Notes on a Nanobody Against a Pedobacter Response Regulatory Domain

One histidine of the target is a good place to begin. It sits in an exposed loop that reads Phe-Pro-His-Leu-Pro, a polar, aromatic side chain among greasy and rigid neighbors, so a binder can hydrogen-bond to it, stack on it, or do both. The target is a response regulatory domain-containing protein from Pedobacter, and the stretch used here may be one domain of it. Such domains typically act as signaling switches controlled by phosphorylation of an aspartate. The binder is a nanobody, a single antibody domain that reaches its target mostly through three loops, CDR1, CDR2 and CDR3. Residues are counted sequentially along each chain, not by an antibody numbering scheme.

Target sequence: MAIGLFLYSFLMERIVIQETDPAVLEVLDISLTEAGFEVHATDHCAPDFLDIIAAKQPHLVVLDFKLSGKEAIEVCNQIKQRFPHLPIIAVSCNYNINQDYERHGFDDYIRKPFDLDLLVKILRKHIPKV

Starting nanobody: EVQLVESGGGLVQAGGSLGLSCSASGLPLRFRHVGWYRQAPGKQREFVARITTNDITKYADTVKGRFTISRDNAKNTVYLQMNSLKPEDTAVYYCSSGVGAGETYWGQGTLVTVSS

In silico complex, binder last:
Amino acid sequence: MAIGLFLYSFLMERIVIQETDPAVLEVLDISLTEAGFEVHATDHCAPDFLDIIAAKQPHLVVLDFKLSGKEAIEVCNQIKQRFPHLPIIAVSCNYNINQDYERHGFDDYIRKPFDLDLLVKILRKHIPKV
Amino acid sequence: EVQLVESGGGLVQAGGSLGLSCSASGLPLRFRHVGWYRQAPGKQREFVARITTNDITKYADTVKGRFTISRDNAKNTVYLQMNSLKPEDTAVYYCSSGVGAGETYWGQGTLVTVSS
Repeated sequence: MAIGLFLYSFLMERIVIQETDPAVLEVLDISLTEAGFEVHATDHCAPDFLDIIAAKQPHLVVLDFKLSGKEAIEVCNQIKQRFPHLPIIAVSCNYNINQDYERHGFDDYIRKPFDLDLLVKILRKHIPKV
Repeated sequence: EVQLVESGGGLVQAGGSLGLSCSASGLPLRFRHVGWYRQAPGKQREFVARITTNDITKYADTVKGRFTISRDNAKNTVYLQMNSLKPEDTAVYYCSSGVGAGETYWGQGTLVTVSS
């Protein structure tokens, strides 16, 4: 592998997005790709999600935080055990996500429906600048 | 070779203060997240504090208001100031640094003992 291609891949803003609503997932995938992110989009977490993260080497993960967030919290804990420095952002329509995200180990949150410019700002806040 | 080295651990009485340092060689910490973790005997390692490249800090609920994380990029060092120490803070404290799902580096740890 040429050194130039390796450095380019390292400098890309890589993210993994999990979202169960296919319409929302498609909007996130297209919009964030157009904003310059390298996006891996998936509609599920089990059974291979941690392996996908290891293979894709993302700078950040976006998780769908549905209802009480129980599944998202369990996945967040698993990710943090294996990848302690990987930021995890909760996406939710729950009114109380602004109060709950930090207690459950998330690094930030985004409410649905979201403004794409704000979404990009929040994601880039957690990706290191070179 | 990348190395993270913690220092500043020791024995302190409850209510006292202690400052920990994490110095890095072979790795500029200014471009990476740096965190402090601790592990008490017989327990799982737990998160204590983190500072991002953008100086966003986060603390575990059990240490908020007592511990402060900070960075000195000129010295390539991250600090954890621990005030109002409790016996429950007794643990080996580890410095860790990483970027995303990439390689994570850990120091060997420094022991903090808080006596009652």

Every structure here, and every verdict that a change raises, lowers or preserves binding, is computed rather than measured; whether any of these designs really binds is unknown.

The histidine is target His85. In the starting model, binder Ser96 hydrogen-bonds to it and Ser97 does so through its backbone, both from CDR3. Nearby, Ala101 sits against target Gln57, Pro58 and Phe83. CDR2 works on a different patch: Arg50 forms a salt bridge with target Asp107, Lys58 reaches the backbone of Phe106, and Asn54 reaches the backbone of Lys125. Just outside the loop, binder Lys64 pairs with target Glu102. Much of the surrounding surface is basic, so these two acids stand out. Each variant below is compared with the incumbent, the best design up to that point.

Entry note: the p.Phe31Met/p.Ser96Leu/p.Ser97Gln variant of this binder is predicted to bind the target far less tightly than the incumbent. Phe31, in CDR1, only grazes target Pro128 and Lys129, while the two serines hold His85. With the substitutions, the model no longer places any of the three with confidence. Leucine cannot hydrogen-bond through its side chain, which may cost the His85 contact, but the three changes cannot be separated. The starting design stays.

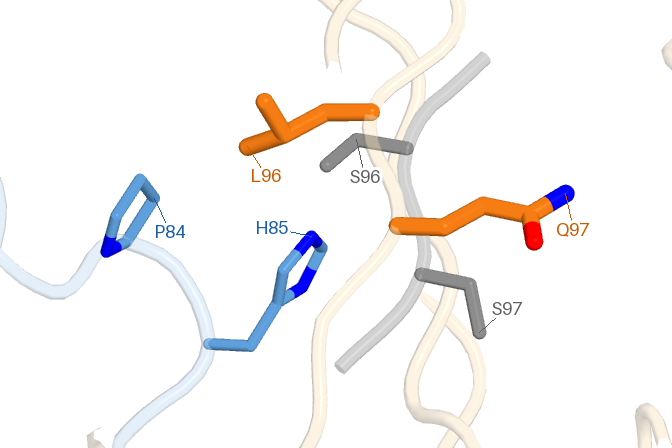
Close-up of p.Ser96Leu and p.Ser97Gln near target Pro84 and His85, with the old side chains gray, the new ones orange and the target blue. Only one of the repeated predictions is pictured each time, with dashes for its possible hydrogen bonds; only those that persist from model to model count as bonds in the text.

The modeled complex suggests that p.Gly35Leu/p.Gly100Trp, versus the incumbent, greatly loosens binding to the target. Gly35, at the end of CDR1, lies lightly against His85; Gly100, in CDR3, lies lightly against Pro58, His59, His85 and Leu86. Neither replacement gets a reliable placement. Large side chains where there were none probably crowd a close-fitting surface. The incumbent is unchanged.

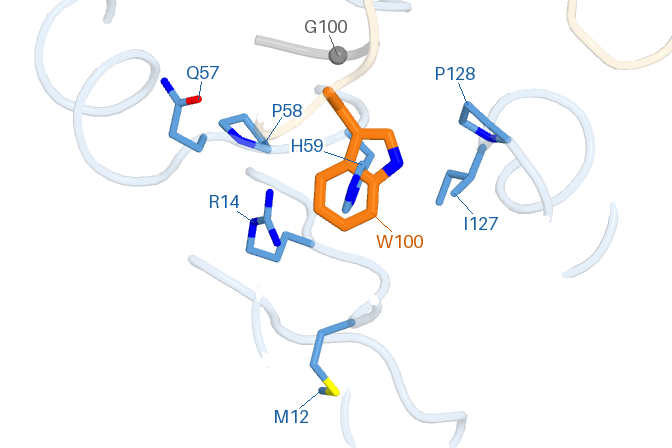
Close-up of p.Gly100Trp, laid onto the earlier design's pose, with target Met12, Arg14, Gln57, Pro58, His59, Ile127 and Pro128.

Checked p.Lys58His computationally; it looks like a wash. This CDR2 lysine hydrogen-bonds to the backbone of target Phe106. Histidine instead hydrogen-bonds to Glu102 and rests against Asp107, while Ala101 loses its packing on Pro58. One set of polar contacts seems to be traded for another of similar value. The substitution is not carried forward.

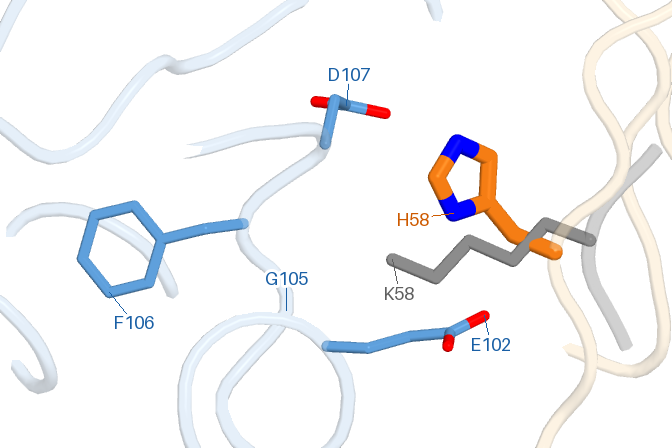
Close-up of p.Lys58His with target Glu102, Gly105, Phe106 and Asp107.

Entry note: the p.His33Tyr/p.Thr104Val variant is predicted to bind the target far less tightly than the incumbent. His33, in CDR1, packs against target Pro87, and Thr104, late in CDR3, lightly touches Pro84 and His85. The model loses confidence in both positions. The contacts do not say which substitution is responsible, or why. The starting design remains the incumbent.

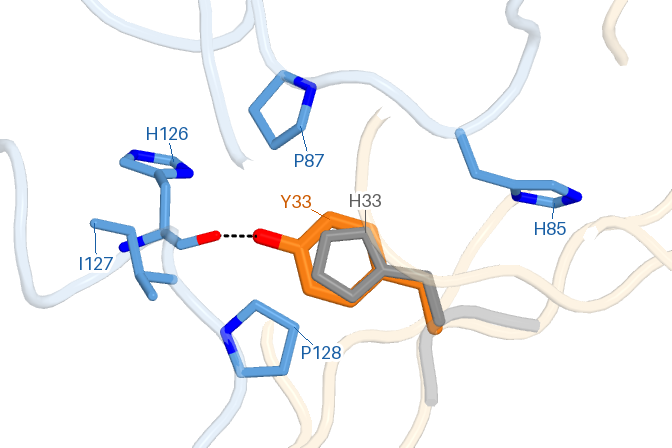
Close-up of p.His33Tyr with target His85, Pro87, His126, Ile127 and Pro128.

The modeled complex suggests that p.Val34Ser/p.Lys58His, versus the incumbent, tightens binding to the target. Val34, in CDR1, has no lasting target contact; Ser34 lightly touches His85. His58 hydrogen-bonds to Glu102 and to the backbone of Asp107, and packs on Asp107. Phe31 now meets Val130, Ile56 meets His126, and the backbone of Tyr59 bonds to Glu102. Since p.Lys58His alone is predicted neutral, Ser34 probably matters to the gain, though it is not tested by itself. This pair becomes the incumbent.

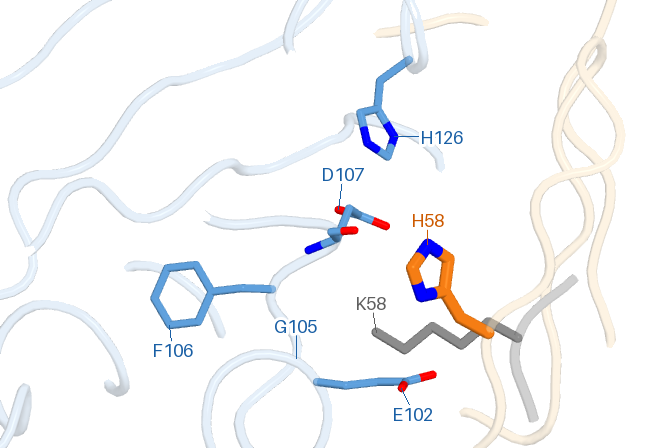
Close-up of p.Lys58His with target Glu102, Gly105, Phe106, Asp107 and His126.

Checked p.His58Tyr/p.Ser96Arg/p.Ser97Tyr computationally; it looks like a severe downgrade. His58 gives up its established contacts with Glu102 and Asp107, and the serines their hydrogen bonds to His85, with no dependable arrangement in return. Two small residues beside His85 become bulky at once, a likely source of crowding, but the share of each change is unknown. The incumbent stands.

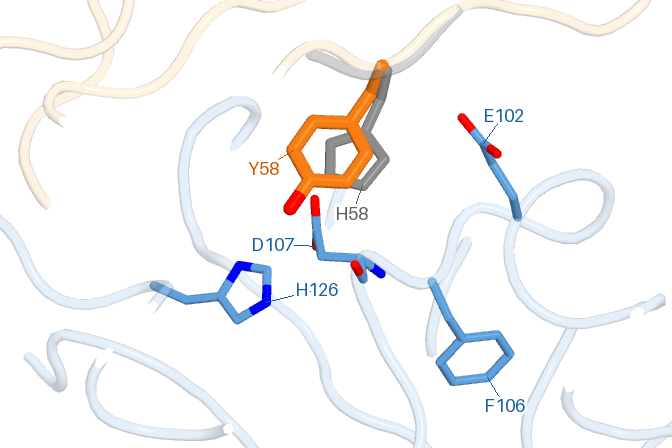
Close-up of p.His58Tyr, laid onto the earlier design's pose, with target Glu102, Phe106, Asp107 and His126.

Entry note: the p.Phe31Leu variant is predicted to bind the target about as tightly as the incumbent. Phe31 packs on target Val130; Leu31 makes only slight contact with Pro128 and Lys129, and binder Trp106 lets go of Pro84. Both side chains are hydrophobic, and this edge of the interface may simply contribute little. Phe31 is kept.

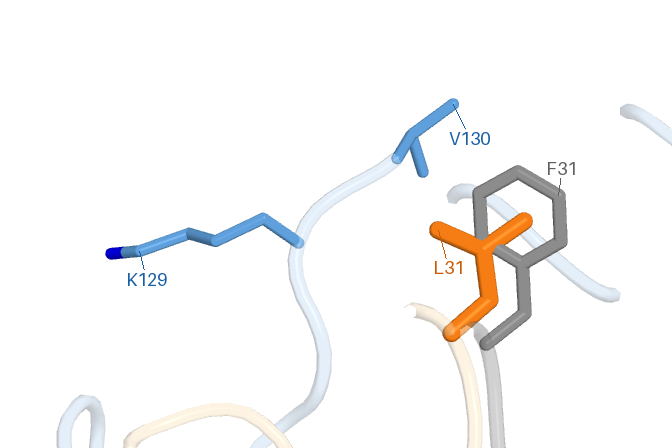
Close-up of p.Phe31Leu with target Lys129 and Val130.

The modeled complex suggests that p.Pro28Leu, versus the incumbent, loosens binding to the target. Residue 28, at the start of CDR1, has no steady target contact before or after. Elsewhere, His33 gains packing on Pro128, but Asp61 loses its salt bridge with target Arg103 and Trp106 its packing on Pro84. Those losses fit the decline, though the contacts do not show how residue 28 causes them. Pro28 stays.

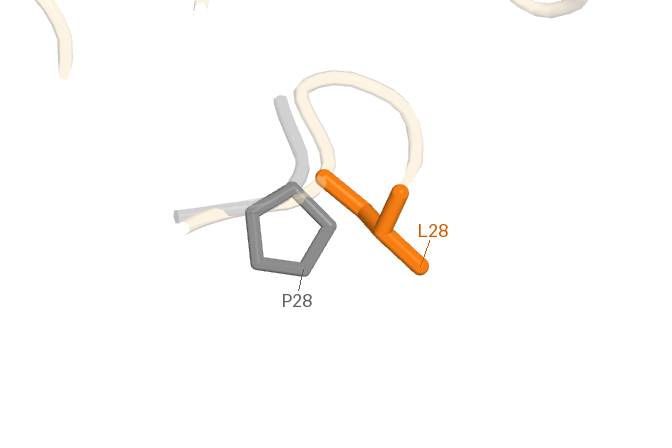
Close-up of p.Pro28Leu, with no target residue close enough to be drawn.

Checked p.Ser97Arg/p.Gly98Leu computationally; it looks like a severe downgrade. In CDR3, the backbone of Ser97 hydrogen-bonds to His85 and Gly98 lies lightly beside it. Neither new residue settles into a trusted position. Added bulk next to His85 is a plausible cause, with the two effects unseparated. The incumbent holds.

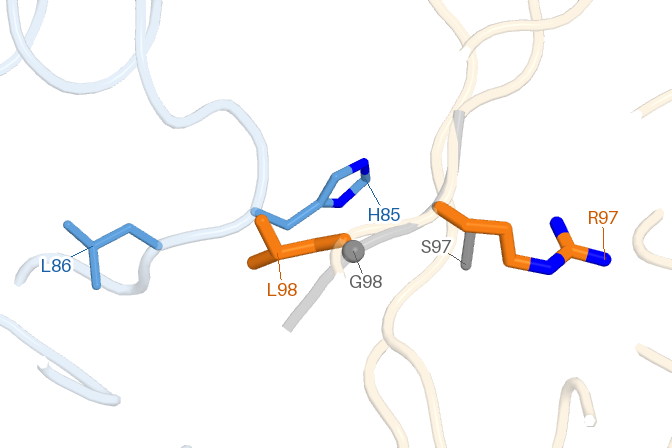
Close-up of p.Ser97Arg and p.Gly98Leu, laid onto the earlier design's pose, with target His85 and Leu86.

Entry note: the p.His33Tyr/p.Ser34Val/p.His58Lys variant is predicted to bind the target far less tightly than the incumbent. Tyr33 keeps the packing on His85 and Pro87 and even adds a hydrogen bond to the backbone of His126. Val34 drops the light touch on His85. Lys58 bonds to the backbones of Gly105 and Phe106, leaving Glu102 and Asp107. Ile56, Tyr59 and Asp61 also lose their contacts with His126, Glu102 and Arg103. Weaker engagement of the acidic residues may contribute, but no single change can be blamed. The incumbent stays.

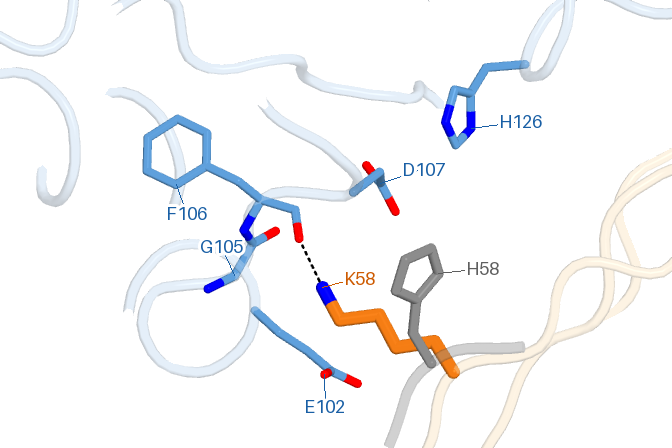
Close-up of p.His58Lys with target Glu102, Gly105, Phe106, Asp107 and His126.

The modeled complex suggests that p.His33Asn/p.Thr52Ser/p.Thr57Ile, versus the incumbent, tightens binding to the target. Asn33 trades packing on Pro87 for a hydrogen bond to the backbone of His85, while still packing on His85. Residue 52 has no steady contact either way, and residue 57 lightly touches Glu102 either way. Arg50 adds a bond to the backbone of Gly105, and His58 packs on Glu102; Phe31 loses Val130. The amide of asparagine suits an exposed backbone, a likely but unisolated part of the gain. All three substitutions, two of them in CDR2, join the incumbent.

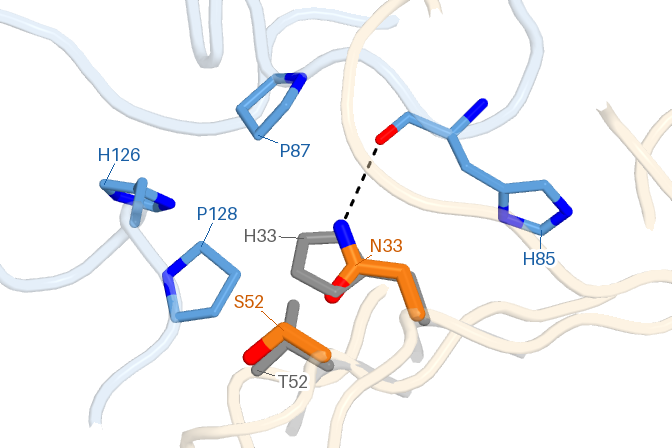
Close-up of p.His33Asn and p.Thr52Ser with target His85, Pro87, His126 and Pro128.

Checked p.Arg50Leu/p.Ser96Phe computationally; it looks like a severe downgrade. Arg50 has a salt bridge with Asp107 and a bond to the backbone of Gly105, despite the like charge of nearby Lys80. Leu50 only brushes Pro84 and His85. Phe96 packs on those same two residues but gives up the serine's hydrogen bond. Tyr37, Gly100 and Ala101 gain contacts, while His58 loses packing on Glu102 and Ser97 its bond to His85. Extra greasy contact apparently does not repay the lost charge pairing and hydrogen bonds. The pair is dropped.

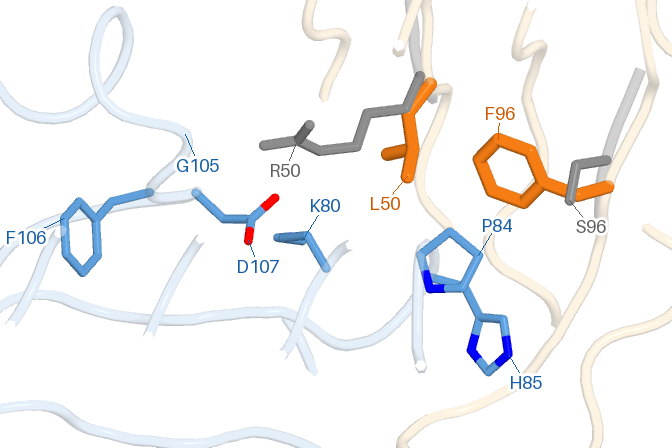
Close-up of p.Arg50Leu and p.Ser96Phe with target Lys80, Pro84, His85, Gly105, Phe106 and Asp107.

Entry note: the p.Gly35Asn variant is predicted to bind the target far less tightly than the incumbent. Gly35 rests lightly near His85, and asparagine there leaves the model without a convincing pose. This is a single substitution, so the decline belongs to position 35; a lack of room for any side chain is the natural inference. Glycine stays.

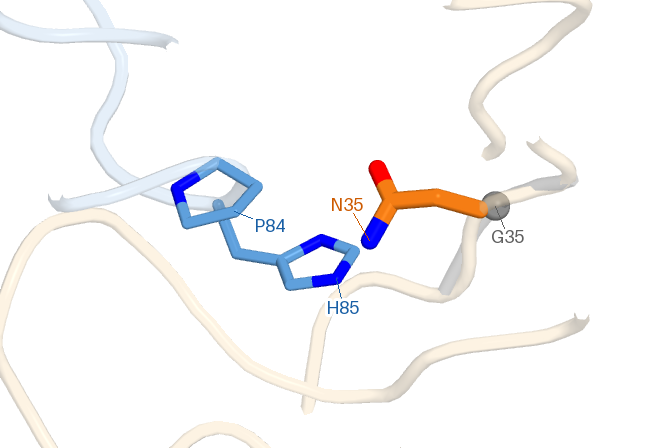
Close-up of p.Gly35Asn, laid onto the earlier design's pose, with target Pro84 and His85.

The modeled complex suggests that p.Pro28Leu, versus the incumbent, loosens binding to the target. This repeats an earlier substitution on the improved background. Residue 28 again has no steady target contact, and this time no contact change elsewhere accounts for the result. Proline is retained.

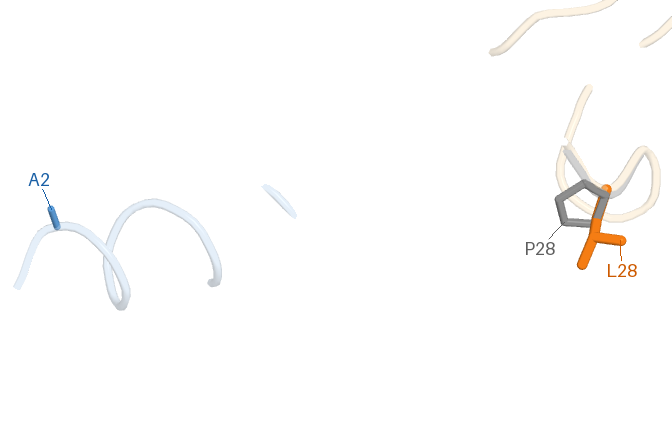
Close-up of p.Pro28Leu with target Ala2.

Checked p.Thr104Val computationally; it looks like a wash. Thr104 packs on Pro84, and Val104 packs on both Pro84 and His85. The two side chains are similar in size, which fits the small effect. Threonine stays in the incumbent.

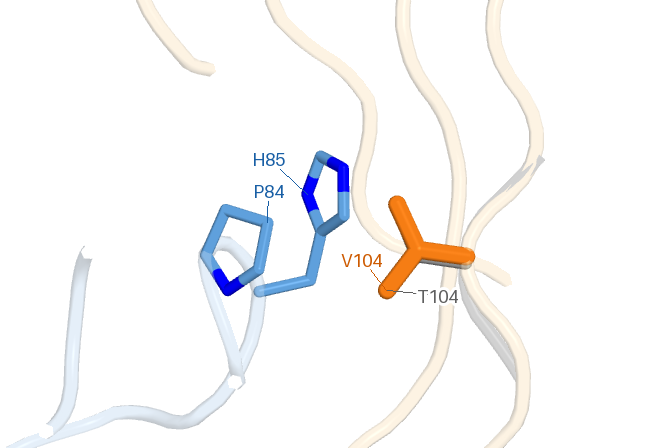
Close-up of p.Thr104Val with target Pro84 and His85.

Entry note: the p.Ser96His/p.Val99Gln/p.Thr104Asp variant is predicted to bind the target far less tightly than the incumbent. Before the change, Ser96 bonds to His85, Val99 lightly touches His85 and Pro128, and Thr104 packs on Pro84. Afterward none is placed reliably. Polar glutamine and charged aspartate are poor matches for proline surfaces, a reasonable but unseparated explanation. The incumbent is untouched.

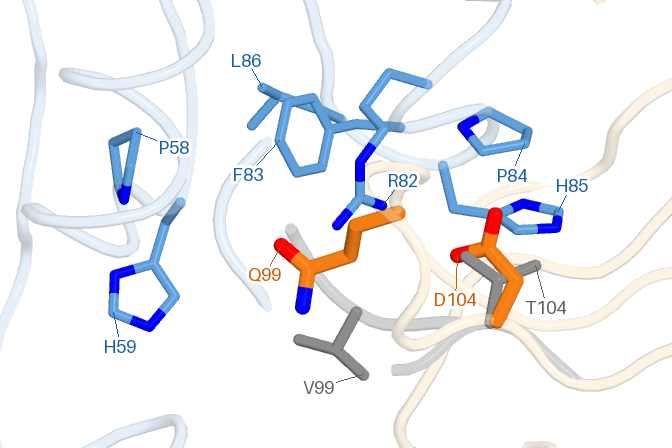
Close-up of p.Val99Gln and p.Thr104Asp, laid onto the earlier design's pose, with target Pro58, His59, Arg82, Phe83, Pro84, His85 and Leu86.

The modeled complex suggests that p.Arg32Asn, versus the incumbent, tightens binding to the target. Residue 32, in CDR1, has no steady target contact with either side chain, and Ala101 even loses a backbone pairing with Pro58. The contacts do not explain the gain. Asn32 is carried forward in the new incumbent.

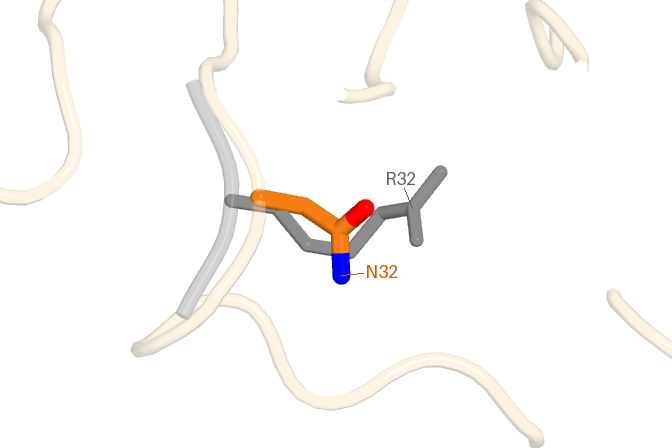
Close-up of p.Arg32Asn, with no target residue close enough to be drawn.

Checked p.His58Arg computationally; it looks like a downgrade. His58 hydrogen-bonds to Glu102 and to the backbone of Asp107, and packs on both residues. Arg58 keeps the backbone bond and the packing on Glu102, but its other hydrogen bond moves to Tyr101. The longer side chain probably overshoots the Glu102 contact. Histidine stays.

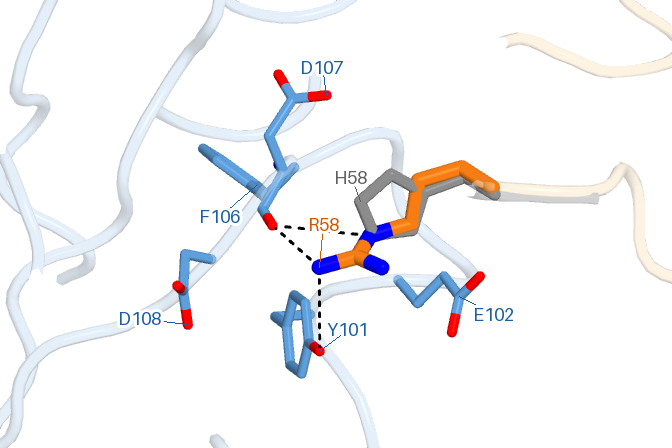
Close-up of p.His58Arg with target Tyr101, Glu102, Phe106, Asp107 and Asp108.

The best design overall is therefore the one carrying p.Arg32Asn/p.His33Asn/p.Val34Ser/p.Thr52Ser/p.Thr57Ile/p.Lys58His, predicted to bind far more tightly than the starting nanobody.

Final nanobody: EVQLVESGGGLVQAGGSLGLSCSASGLPLRFNNSGWYRQAPGKQREFVARISTNDIIHYADTVKGRFTISRDNAKNTVYLQMNSLKPEDTAVYYCSSGVGAGETYWGQGTLVTVSS

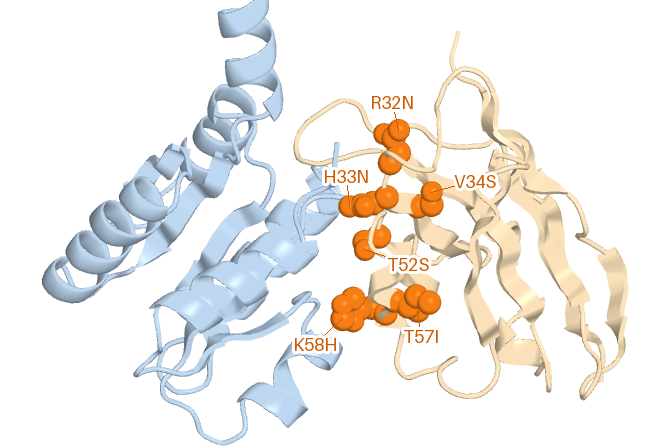
The whole final complex, with the target pale blue, the binder pale orange and the side chains that differ from the start shown as orange spheres.

What does this target want from a binder? Around His85, the predictions favor small residues that hydrogen-bond. Ser96 and Ser97 do this in CDR3, and every variant that replaces either is predicted far worse, though always with other changes present. Asn33 adds a bond to the His85 backbone and arrives in an improved group, whereas Tyr33 appears only in groups that do far worse. Gly35 should stay glycine, on the evidence of a single substitution; Gly98 and Gly100 probably should too, although their replacements are tested only in pairs.

Around Glu102 and Asp107, the predictions favor polar or positively charged side chains of the right reach. Arg50 and Lys64 supply salt bridges; losing Arg50 coincides with a large decline, while Lys64 is never tested. At position 58, histidine and lysine come out even when compared alone, histidine belongs to the best design, and arginine is worse. Ser34 appears to help alongside His58.

Near the prolines, modest uncharged side chains fit: Val99 by Pro128, and threonine or valine at 104 by Pro84. Aspartate at 104 is best avoided, though it is seen only in a group. Position 31 tolerates phenylalanine or leucine. Finally, keep Pro28 and prefer Asn32 to arginine, and remember that the contacts fully explain neither preference: a residue that never touches the target can still shift the prediction.